An asparagine near the end of a short helix marks the site on this target, an anti-sigma factor antagonist from Streptomyces. Beside it lies a longer helix lined with leucines and arginines. The binder is a nanobody, numbered sequentially along its chain rather than by an antibody scheme.

Target sequence: MSPMEAVSRTGEARASREDRLLVVNRGGGRPGTVLLTLDGELDHDTVKPLRTALEESTGAARVVVDCSGLRFCDSTGLNVLLRTRLRLLTEGGRMDLAGLRSPVRRIFEITGALNVFRVYDDADAALADTGTGN

Starting nanobody: QVQLQESGGGLVQAGGSLRLSCVASGRSISNHLTVWFRQAPGKERKFVAAIYGELINYAESVKGRFTISRDNAKNTVHLQMNSLKPEDTAVYYCHSSNARRGEEYWGKGTQVTVSS

Backbone model:
Amino acid sequence: MSPMEAVSRTGEARASREDRLLVVNRGGGRPGTVLLTLDGELDHDTVKPLRTALEESTGAARVVVDCSGLRFCDSTGLNVLLRTRLRLLTEGGRMDLAGLRSPVRRIFEITGALNVFRVYDDADAALADTGTGN
Amino acid sequence: QVQLQESGGGLVQAGGSLRLSCVASGRSISNHLTVWFRQAPGKERKFVAAIYGELINYAESVKGRFTISRDNAKNTVHLQMNSLKPEDTAVYYCHSSNARRGEEYWGKGTQVTVSS
């Protein structure tokens, strides 16, 4: 399908069973950038909507995951984020996180995940940083 | 500053084994995400395996045949490659990064050639 498939996904929302996790594609405001917002808990029971949204972002130059509504994340959640980071790195793209809040931020600190993922204070800061160095 | 040096490549018959090493000099990479990539002639670079602490991931094409591991005392990451196939022929590159520190390093690569 054409490159316009990525644009047509802006506004899509995917929810886990019992709405424990909501994933919304907000669009990144520029071609090749996808912004996904998370609301809820990310674990082995809720991971599917996020995994699907990330798989649909294949070919994006950049995926930003806004974690400001994320209240819980276990090792399954960390692993799905890692797999996406690795896929994007292979494709010449990147994945960034934004808006990590306690207690999830503390889990990322304890596990060392802040060394793995670039984390911005909020989605606006992430989107403002295009990663094109001078 | 970190420099990465791959070793352990070579020519091997199909079904054989090789063990690649990625040795870092300079600072420790124990808190880095370390990734093996490979690139066959005329093809795009592809992910093979990654390790960060207890988080380990493999490309589907190598699961069950390759094992990634880390020796922090030697500042080294290994890739044990068993049951090698001709399609595993490629230059294998070590990549190391720490997102918090804004660090990213590539090795020069080591050639693996698997003959049938």
């Amino acid at each position: 399908m054409s490159p316009m498939e990525a644009v047509s996904r802006t506004g899509e929302a995917r929810a886990s069973r019992e709405d424990r996790l909501l994933v919304v594609n907000r669009g990144g405001g520029r071609p090749g950038t996808v912004l996904l917002t998370l609301d809820g808990e990310l674990d082995h029971d809720t991971v599917k909507p996020l995994r699907t949204a990330l798989e649909e972002s294949t070919g994006a130059a950049r995926v930003v995951v806004d974690c400001s509504g994320l209240r819980f994340c276990d090792s399954t959640g960390l692993n799905v984020l890692l797999r996406t980071r690795l896929r994007l790195l292979t494709e010449g793209g990147r994945m960034d996180l934004a808006g990590l809040r306690s207690p999830v931020r503390r889990i990322f600190e304890i596990t060392g995940a802040l060394n793995v993922f670039r984390v911005y204070d909020d989605a606006d800061a992430a989107l403002a940083d295009t990663g094109t160095g001078n | 500053q970190v420099q990465l040096q791959e070793s352990g490549g070579g020519l091997v018959q199909a079904g054989g084994s090789l063990r690649l090493s990625c040795v870092a000099s300079g600072r420790s990479i124990s808190n880095h995400l370390t990734v093996w990539f490979r690139q066959a002639p005329g093809k795009e670079r592809k992910f093979v395996a990654a390790i960060y602490g207890e988080l380990i991931n493999y490309a589907e094409s190598v699961k069950g045949r390759f094992t990634i591991s880390r020796d922090n005392a030697k500042n080294t990451v290994h890739l044990q490659m068993n049951s090698l196939k001709p399609e595993d022929t490629a230059v294998y590159y070590c990549h190391s990064s720490n997102a918090r520190r804004g660090e990213e390093y590539w090795g020069k690569g080591t050639q693996v050639t698997v003959s049938s």

Nothing here is measured: all structures and binding outcomes are computational predictions.

At the start, the nanobody's CDR3 loop pairs backbone to backbone with target Leu114 and Asn115, while CDR1, CDR2 and the framework cover the longer helix around target Leu86. Each round tests replacements on the current lead, the best design so far. Replaced residues always belong to the binder, and the partners they touch belong to the target.

## Round 1: All three loops

What does L33F/Y52H/R100N do? Leu33 in CDR1 rests on Leu82 and Arg85, Tyr52 in CDR2 hydrogen-bonds to Gly112 and Asn115, and Arg100 in CDR3 pairs with the Leu114 backbone.

Prediction: Predicted affinity decreases, and the starting design stays. Phe33 lies against Leu86 and Val116 instead, and His52 loses the bond to Asn115. Asn100 bonds to Leu114 and Asn115 but stops packing on Leu114, so the new polar contact may not repay what is lost.

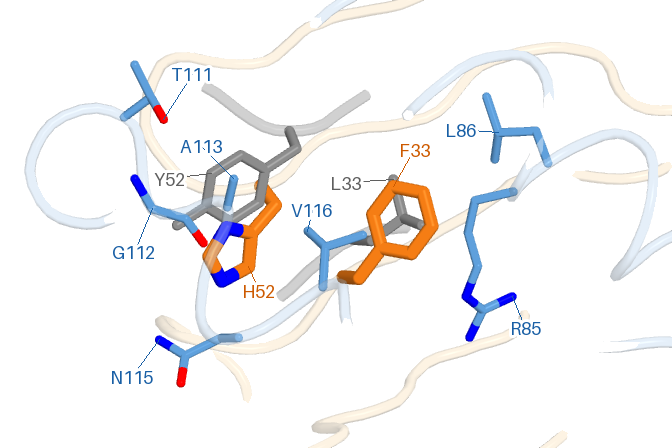
Y52H and L33F near target Arg85, Leu86, Gly112, Asn115 and Val116, with old side chains gray, new ones orange and target residues blue. Only one of the repeated predictions is pictured each time, with dashes for its possible hydrogen bonds; some don't hold up in repeat predictions, and the text doesn't count them.

## Round 2: Aromatic rings

How does L33F/N57F/R100Y fare? Leu33 touches Leu82 and Arg85, and Arg100 touches Leu114. Asn57 in CDR2 hydrogen-bonds to Asn79 and Arg83 and leans on Leu86.

Prediction: Predicted affinity decreases sharply, so the lead is unchanged. No reliable pose emerges, leaving no contacts to inspect. The rings may crowd the interface, and Phe57 cannot supply asparagine's side-chain hydrogen bonds.

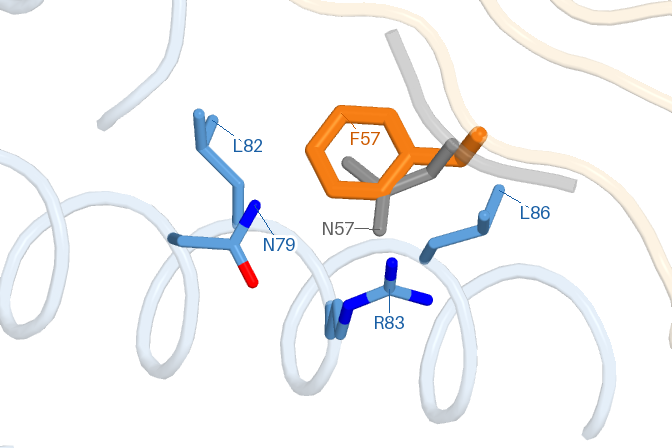
N57F beside target Asn79, Leu82, Arg83 and Leu86.

## Round 3: The end of CDR2

What follows from I56T/N57S/Y58F? Ile56 has no lasting contact, Asn57 bonds to Asn79 and Arg83, and Tyr58 grazes Arg83.

Prediction: Predicted affinity increases, and all three replacements enter the current lead. The pose shifts: Ser57 gives up those bonds but stays on Leu86, while Thr56 brushes Leu86 and Phe58 brushes Thr90. Binder Phe47 gains target Leu89, although binder Leu33 and Phe37 lose packing. A smaller residue at 57 may let the nanobody settle differently, but the contacts do not clearly explain the gain.

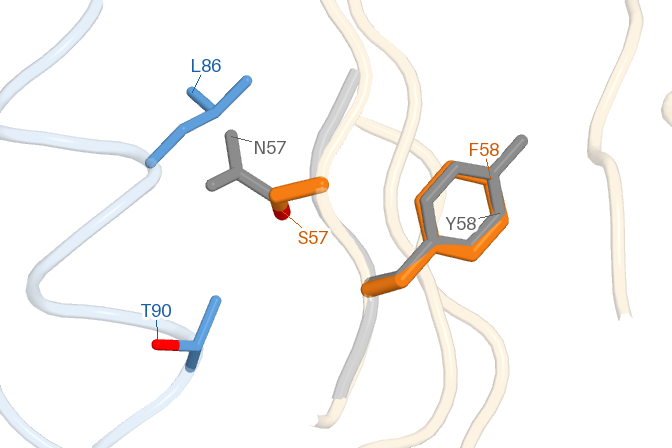
N57S and Y58F near target Leu86 and Thr90, with the old binder laid onto the new pose.

## Round 4: Neighbours in CDR3

What comes of N98D/A99Q? Asn98 hydrogen-bonds to Asn115, while Ala99 pairs with that residue's backbone and touches Val116 and Phe117.

Prediction: There is a large decrease in predicted affinity, and the round 3 lead stands. Gln99 keeps the backbone pairing, but Asp98 only skims Asn115, and binder Tyr52 loses its hold there too. Aspartate lacks asparagine's side-chain hydrogen-bond donor, which may loosen this network.

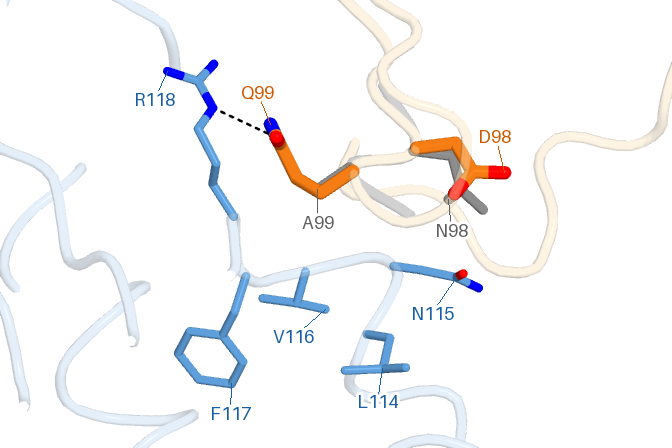
A99Q and N98D along target Leu114 to Arg118.

## Round 5: CDR1 and CDR2

Where does N31G/Y52F/L55I/F58Y take the design? Asn31 grazes Asn115, and Tyr52 bonds to Gly112 and Asn115. Leu55 packs against Leu82 and Arg83, and Phe58 brushes Thr90.

Prediction: The set increases predicted affinity and becomes the current lead, restoring the original Tyr58. In a shifted pose, Phe52 nestles among Leu82, Thr111, Gly112, Ala113 and Val116, and the Gly31 backbone bonds to Asn115. Ile55 has no stable partner, Tyr58 grazes Arg83, and binder Asn98 loses its bond to Asn115. Removing the hydroxyl at 52 plausibly suits a largely nonpolar hollow, though no replacement can be credited alone.

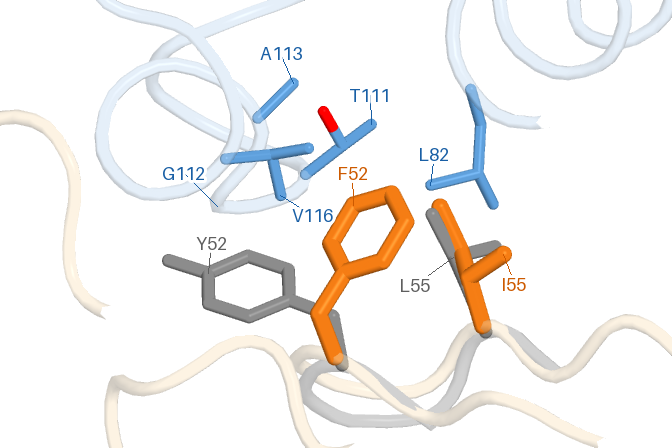
Y52F and L55I near target Leu82, Thr111, Gly112, Ala113 and Val116, with the old binder laid onto the new pose.

## Round 6: Positions 34 and 99

What is the effect of T34M/A99E? Thr34 in CDR1 makes no regular contact. Ala99 pairs with the Asn115 backbone and touches Phe117 and Arg118.

Prediction: Predicted affinity increases, and both replacements are carried forward. Glu99 keeps the backbone pairing, packs along Asn115 to Arg118 and forms a salt bridge with Arg85. That charge pairing is the likeliest reason, since Met34 stays off the target, although an indirect effect is possible. The pose also shifts, bringing binder Leu33 onto target Leu86 and binder Phe47 onto Leu89 and Thr90.

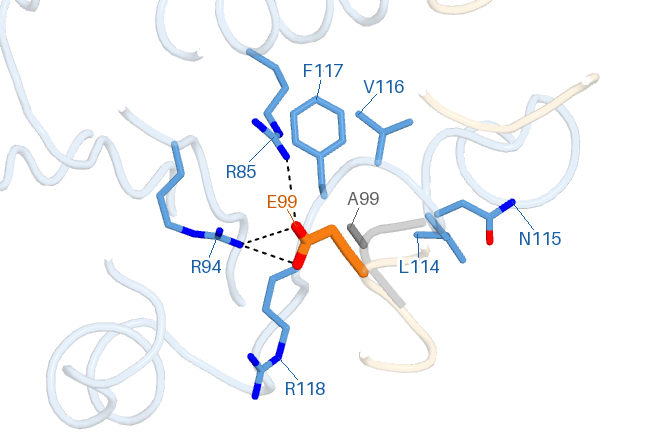
A99E with target Arg85 and Leu114 to Arg118.

## Round 7: An amide and an indole

How does the lead respond to I55N/R100W? Ile55 now lies across Asn79, Leu82, Arg83 and Leu86, and Arg100 rests on Leu114.

Prediction: Predicted affinity decreases steeply, and neither replacement is kept. Trp100 still touches Leu114, but Asn55 trades its broad packing for a hydrogen bond to Asn79. A polar amide is probably a poor cover for leucines.

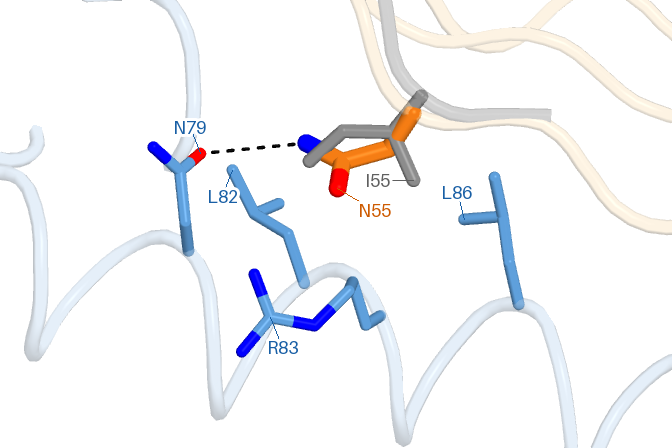
I55N beside target Asn79, Leu82, Arg83 and Leu86.

## Round 8: The flanks of CDR2

What happens with I51Y/Y58Q? Ile51 only brushes Leu86, and Tyr58 only brushes Thr90.

Prediction: The pair decreases predicted affinity and is dropped. Tyr51 finds no lasting partner, while the Gln58 backbone bonds to Arg83. The pose moves, taking binder Phe47 off Leu89 and Thr90, and binder Leu33 from Leu86 to Leu82 and Val116. Lightly contacting residues may thus help set the docking angle.

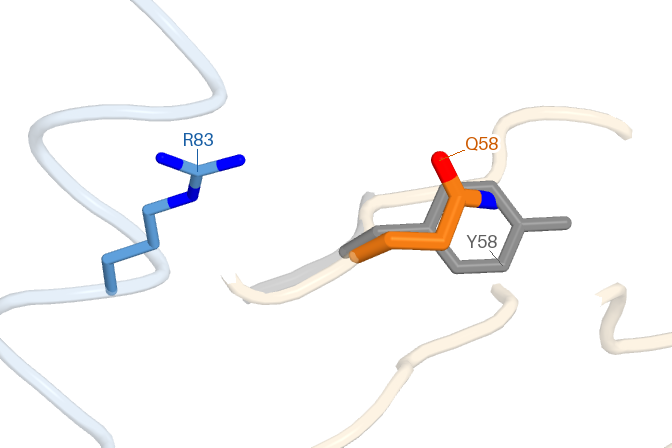
Y58Q near target Arg83, with the old binder laid onto the new pose.

## Round 9: Shorter side chains

What does I51V/I55G/E99D bring? Ile51 grazes Leu86, Ile55 covers the helix from Asn79 to Leu86, and Glu99 forms the salt bridge with Arg85.

Prediction: A large decrease in predicted affinity leaves the lead in place. The complex has no dependable pose. Glycine removes the packing side chain at 55, and aspartate, one carbon shorter than glutamate, may fall short of Arg85.

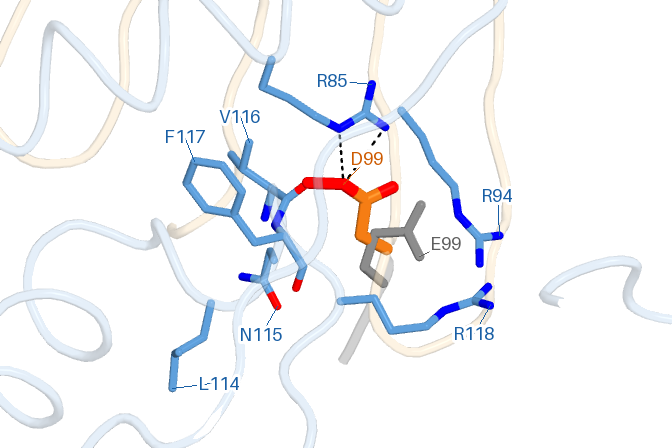
E99D with target Arg85 and Leu114 to Arg118.

## Round 10: Positions 52 and 100

What results from F52N/R100L? Phe52 packs against Leu82, Gly112 and Val116, and Arg100 against Leu114.

Prediction: Predicted affinity decreases greatly, so both are discarded. Asn52 bonds to the Gly112 backbone and still touches Val116 but leaves Leu82, while Leu100 touches Leu114 and Asn115. The pose shifts, and binder Phe47 loses its packing. The hydrogen bond seems a poor exchange for a ring that fills the hollow.

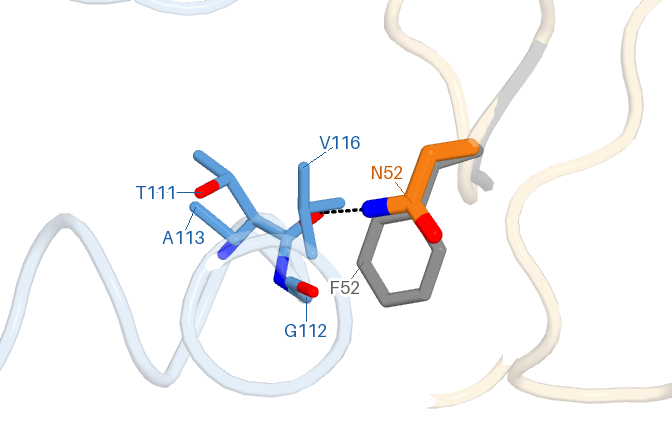
F52N near target Thr111, Gly112, Ala113 and Val116, with the old binder laid onto the new pose.

## Round 11: A hydroxyl and a branch

How does G31S/F52I compare? Gly31 bonds to Asn115 through its backbone, and Phe52 spans Leu82, Gly112 and Val116.

Prediction: Here predicted affinity decreases, and the lead holds. Ser31 still bonds to Asn115. Ile52 reaches Leu82, Leu86 and Val116 but not Gly112, and binder Leu33, Ala50 and Ser57 each lose an interaction with Leu86. Shape appears to matter at 52 as well as nonpolar character.

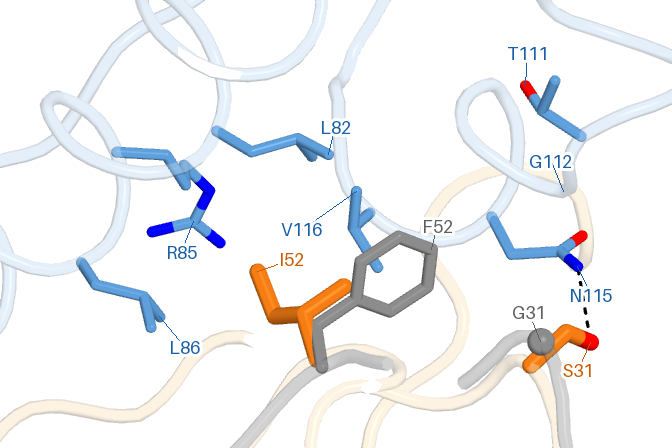
F52I and G31S near target Leu82, Leu86, Gly112, Asn115 and Val116.

## Round 12: Positions 33 and 99

What does L33F/E99D change? Leu33 sits on Leu86, and Glu99 links Arg85 with the stretch from Asn115 to Arg118.

Prediction: Predicted affinity decreases sharply, and the pair is set aside. Again no trustworthy pose forms. Both replacements have appeared in earlier losing sets, so crowding at 33, short reach at 99, or both could be responsible.

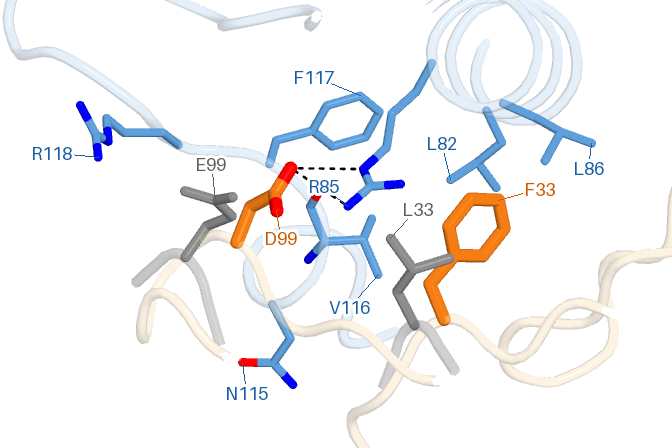
E99D and L33F near target Leu82, Arg85, Leu86 and Asn115 to Arg118.

## Round 13: CDR3 and position 52

What is the outcome of F52A/S97N/E99A/R100S? Phe52 occupies the hollow by Val116, Ser97 grazes Asn115, Glu99 pairs with Arg85, and Arg100 touches Leu114.

Prediction: The decrease in predicted affinity is large, and none is retained. Ala52 touches only Val116, Ala99 loses the salt bridge, and Ser100 leaves Leu114. As the pose shifts, binder Gly31, Ser57 and Asn98 lose hydrogen bonds. Asn97 gains one to Arg85, evidently too little to compensate.

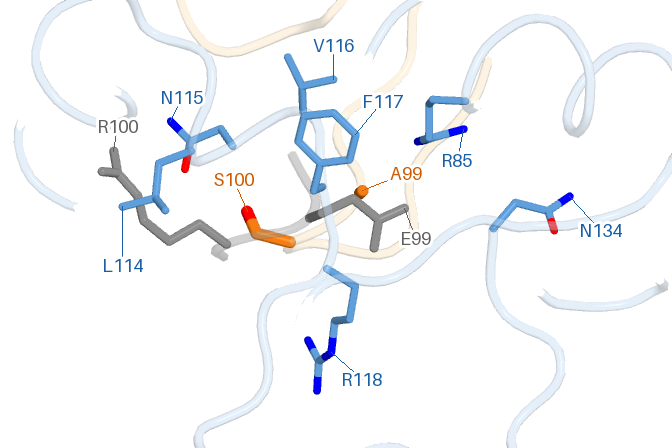
E99A and R100S with target Arg85 and Leu114 to Arg118.

## Round 14: Positions 32 and 57

How does H32F/S57N turn out? His32 in CDR1 packs against Asn115. Ser57 touches Leu86 and bonds to its backbone.

Prediction: Predicted affinity decreases markedly, leaving the lead unchanged. Asn57 keeps serine's contacts and adds a bond to Thr90. However, Phe32 has no stable contact, and binder Asn98 loses its bond to Asn115. Disturbance around target Asn115 is the more visible explanation.

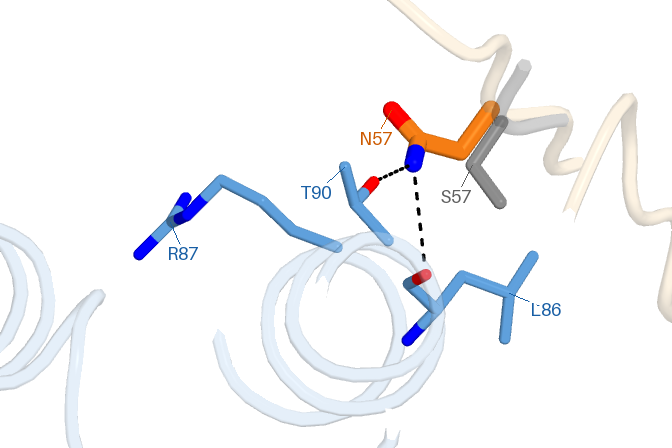
S57N beside target Leu86, Arg87 and Thr90.

## Round 15: Larger side chains

What comes of G31Y/V35Y/N98H? Gly31 and Asn98 both hydrogen-bond to Asn115, while Val35 in CDR1 skims Leu89.

Prediction: These replacements decrease predicted affinity by a wide margin and are dropped. Tyr31 keeps the backbone bond and adds packing on Thr111 and Gly112, and Tyr35 packs on Leu89. His98 touches Asn115 without bonding. That loss, or strain from the added bulk, may outweigh the extra contact.

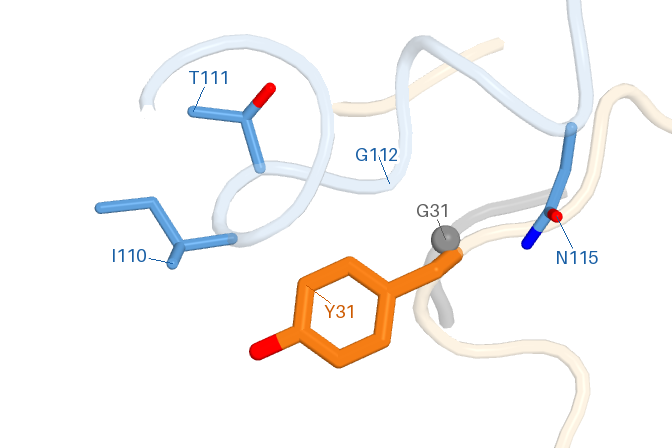
G31Y near target Ile110, Thr111, Gly112 and Asn115.

## Round 16: Positions 55 and 98

What follows from I55Q/N98Y? Ile55 covers Asn79, Leu82, Arg83 and Leu86, and Asn98 bonds to Asn115.

Prediction: Once more predicted affinity decreases steeply, and the lead stays. Gln55 merely grazes Asn79 and Arg83, while Tyr98 touches Asn115 with no hydrogen bond. Losing both nonpolar cover and a polar anchor probably accounts for this.

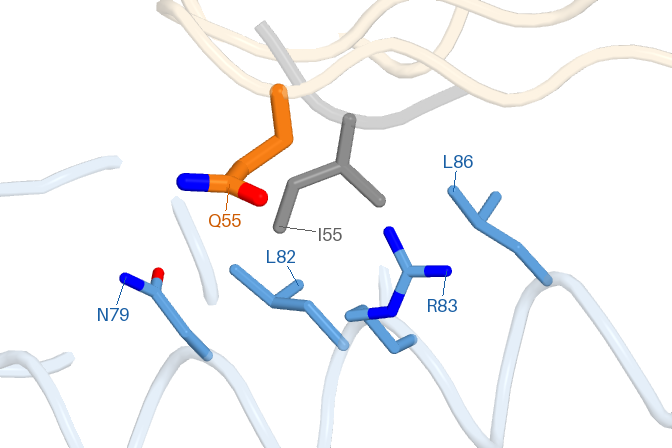
I55Q beside target Asn79, Leu82, Arg83 and Leu86.

## Round 17: Close chemical relatives

What does L33V/I55L/N98Q do? Leu33 and Ile55 both touch Leu86, Ile55 also reaches Asn79, Leu82 and Arg83, and Asn98 bonds to Asn115.

Prediction: Predicted affinity decreases greatly, and the set is not kept. Val33 touches Leu86 and Val116, but Leu55 retains only Leu82 and Arg83, and binder Ala50 slips off Leu86. The longer Gln98 hardly meets Asn115. Side-chain length and branching seem to matter even when the chemistry is preserved.

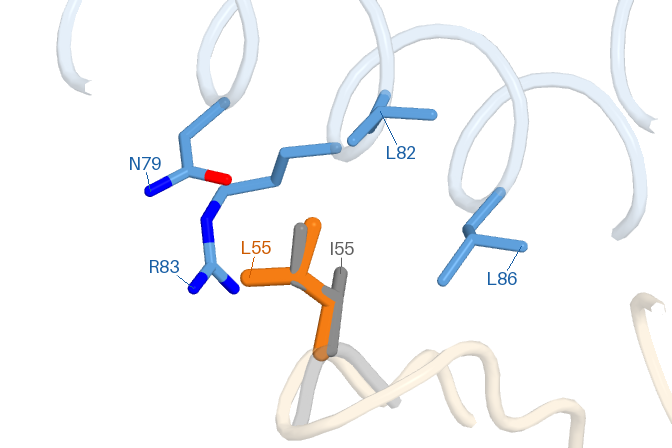
I55L beside target Asn79, Leu82, Arg83 and Leu86.

## What the target wants

The best design is the round 6 lead, which differs from the start by N31G/T34M/Y52F/L55I/I56T/N57S/A99E. Its predicted affinity is far higher, and its interface is modelled with confidence.

Final nanobody: QVQLQESGGGLVQAGGSLRLSCVASGRSISGHLMVWFRQAPGKERKFVAAIFGEITSYAESVKGRFTISRDNAKNTVHLQMNSLKPEDTAVYYCHSSNERRGEEYWGKGTQVTVSS

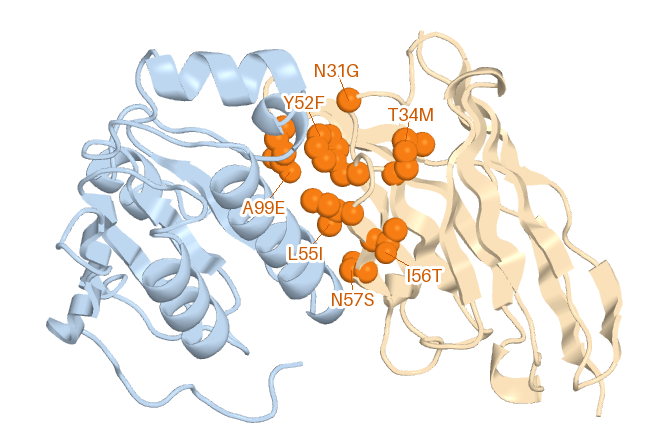
The whole final complex, with the target pale blue, the binder pale orange and side chains that differ from the start as orange spheres.

Because replacements always come in groups, each preference is an inference. Around target Asn115, the predictions favor binder Gly31, His32 and Asn98, which offer a backbone hydrogen bond, close packing and a short amide. They favor glutamate at binder position 99, long enough to reach target Arg85 while its backbone pairs with Asn115, and arginine at 100 against target Leu114.

On the nonpolar surface, they favor a phenyl ring at binder position 52, between target Leu82, Gly112 and Val116, and a branched isoleucine at 55 across the helix. Binder Leu33, Ala50 and a small Ser57 surround target Leu86, while framework Phe47 covers target Leu89 and Thr90.

The predictions weigh against small or polar residues at binder positions 52 and 55, phenylalanine at 33, aspartate at 99, and every alternative tried at 98 and 100. They give little reward for an added contact that comes at the expense of the network at target Asn115 or the packing around target Leu82 and Leu86.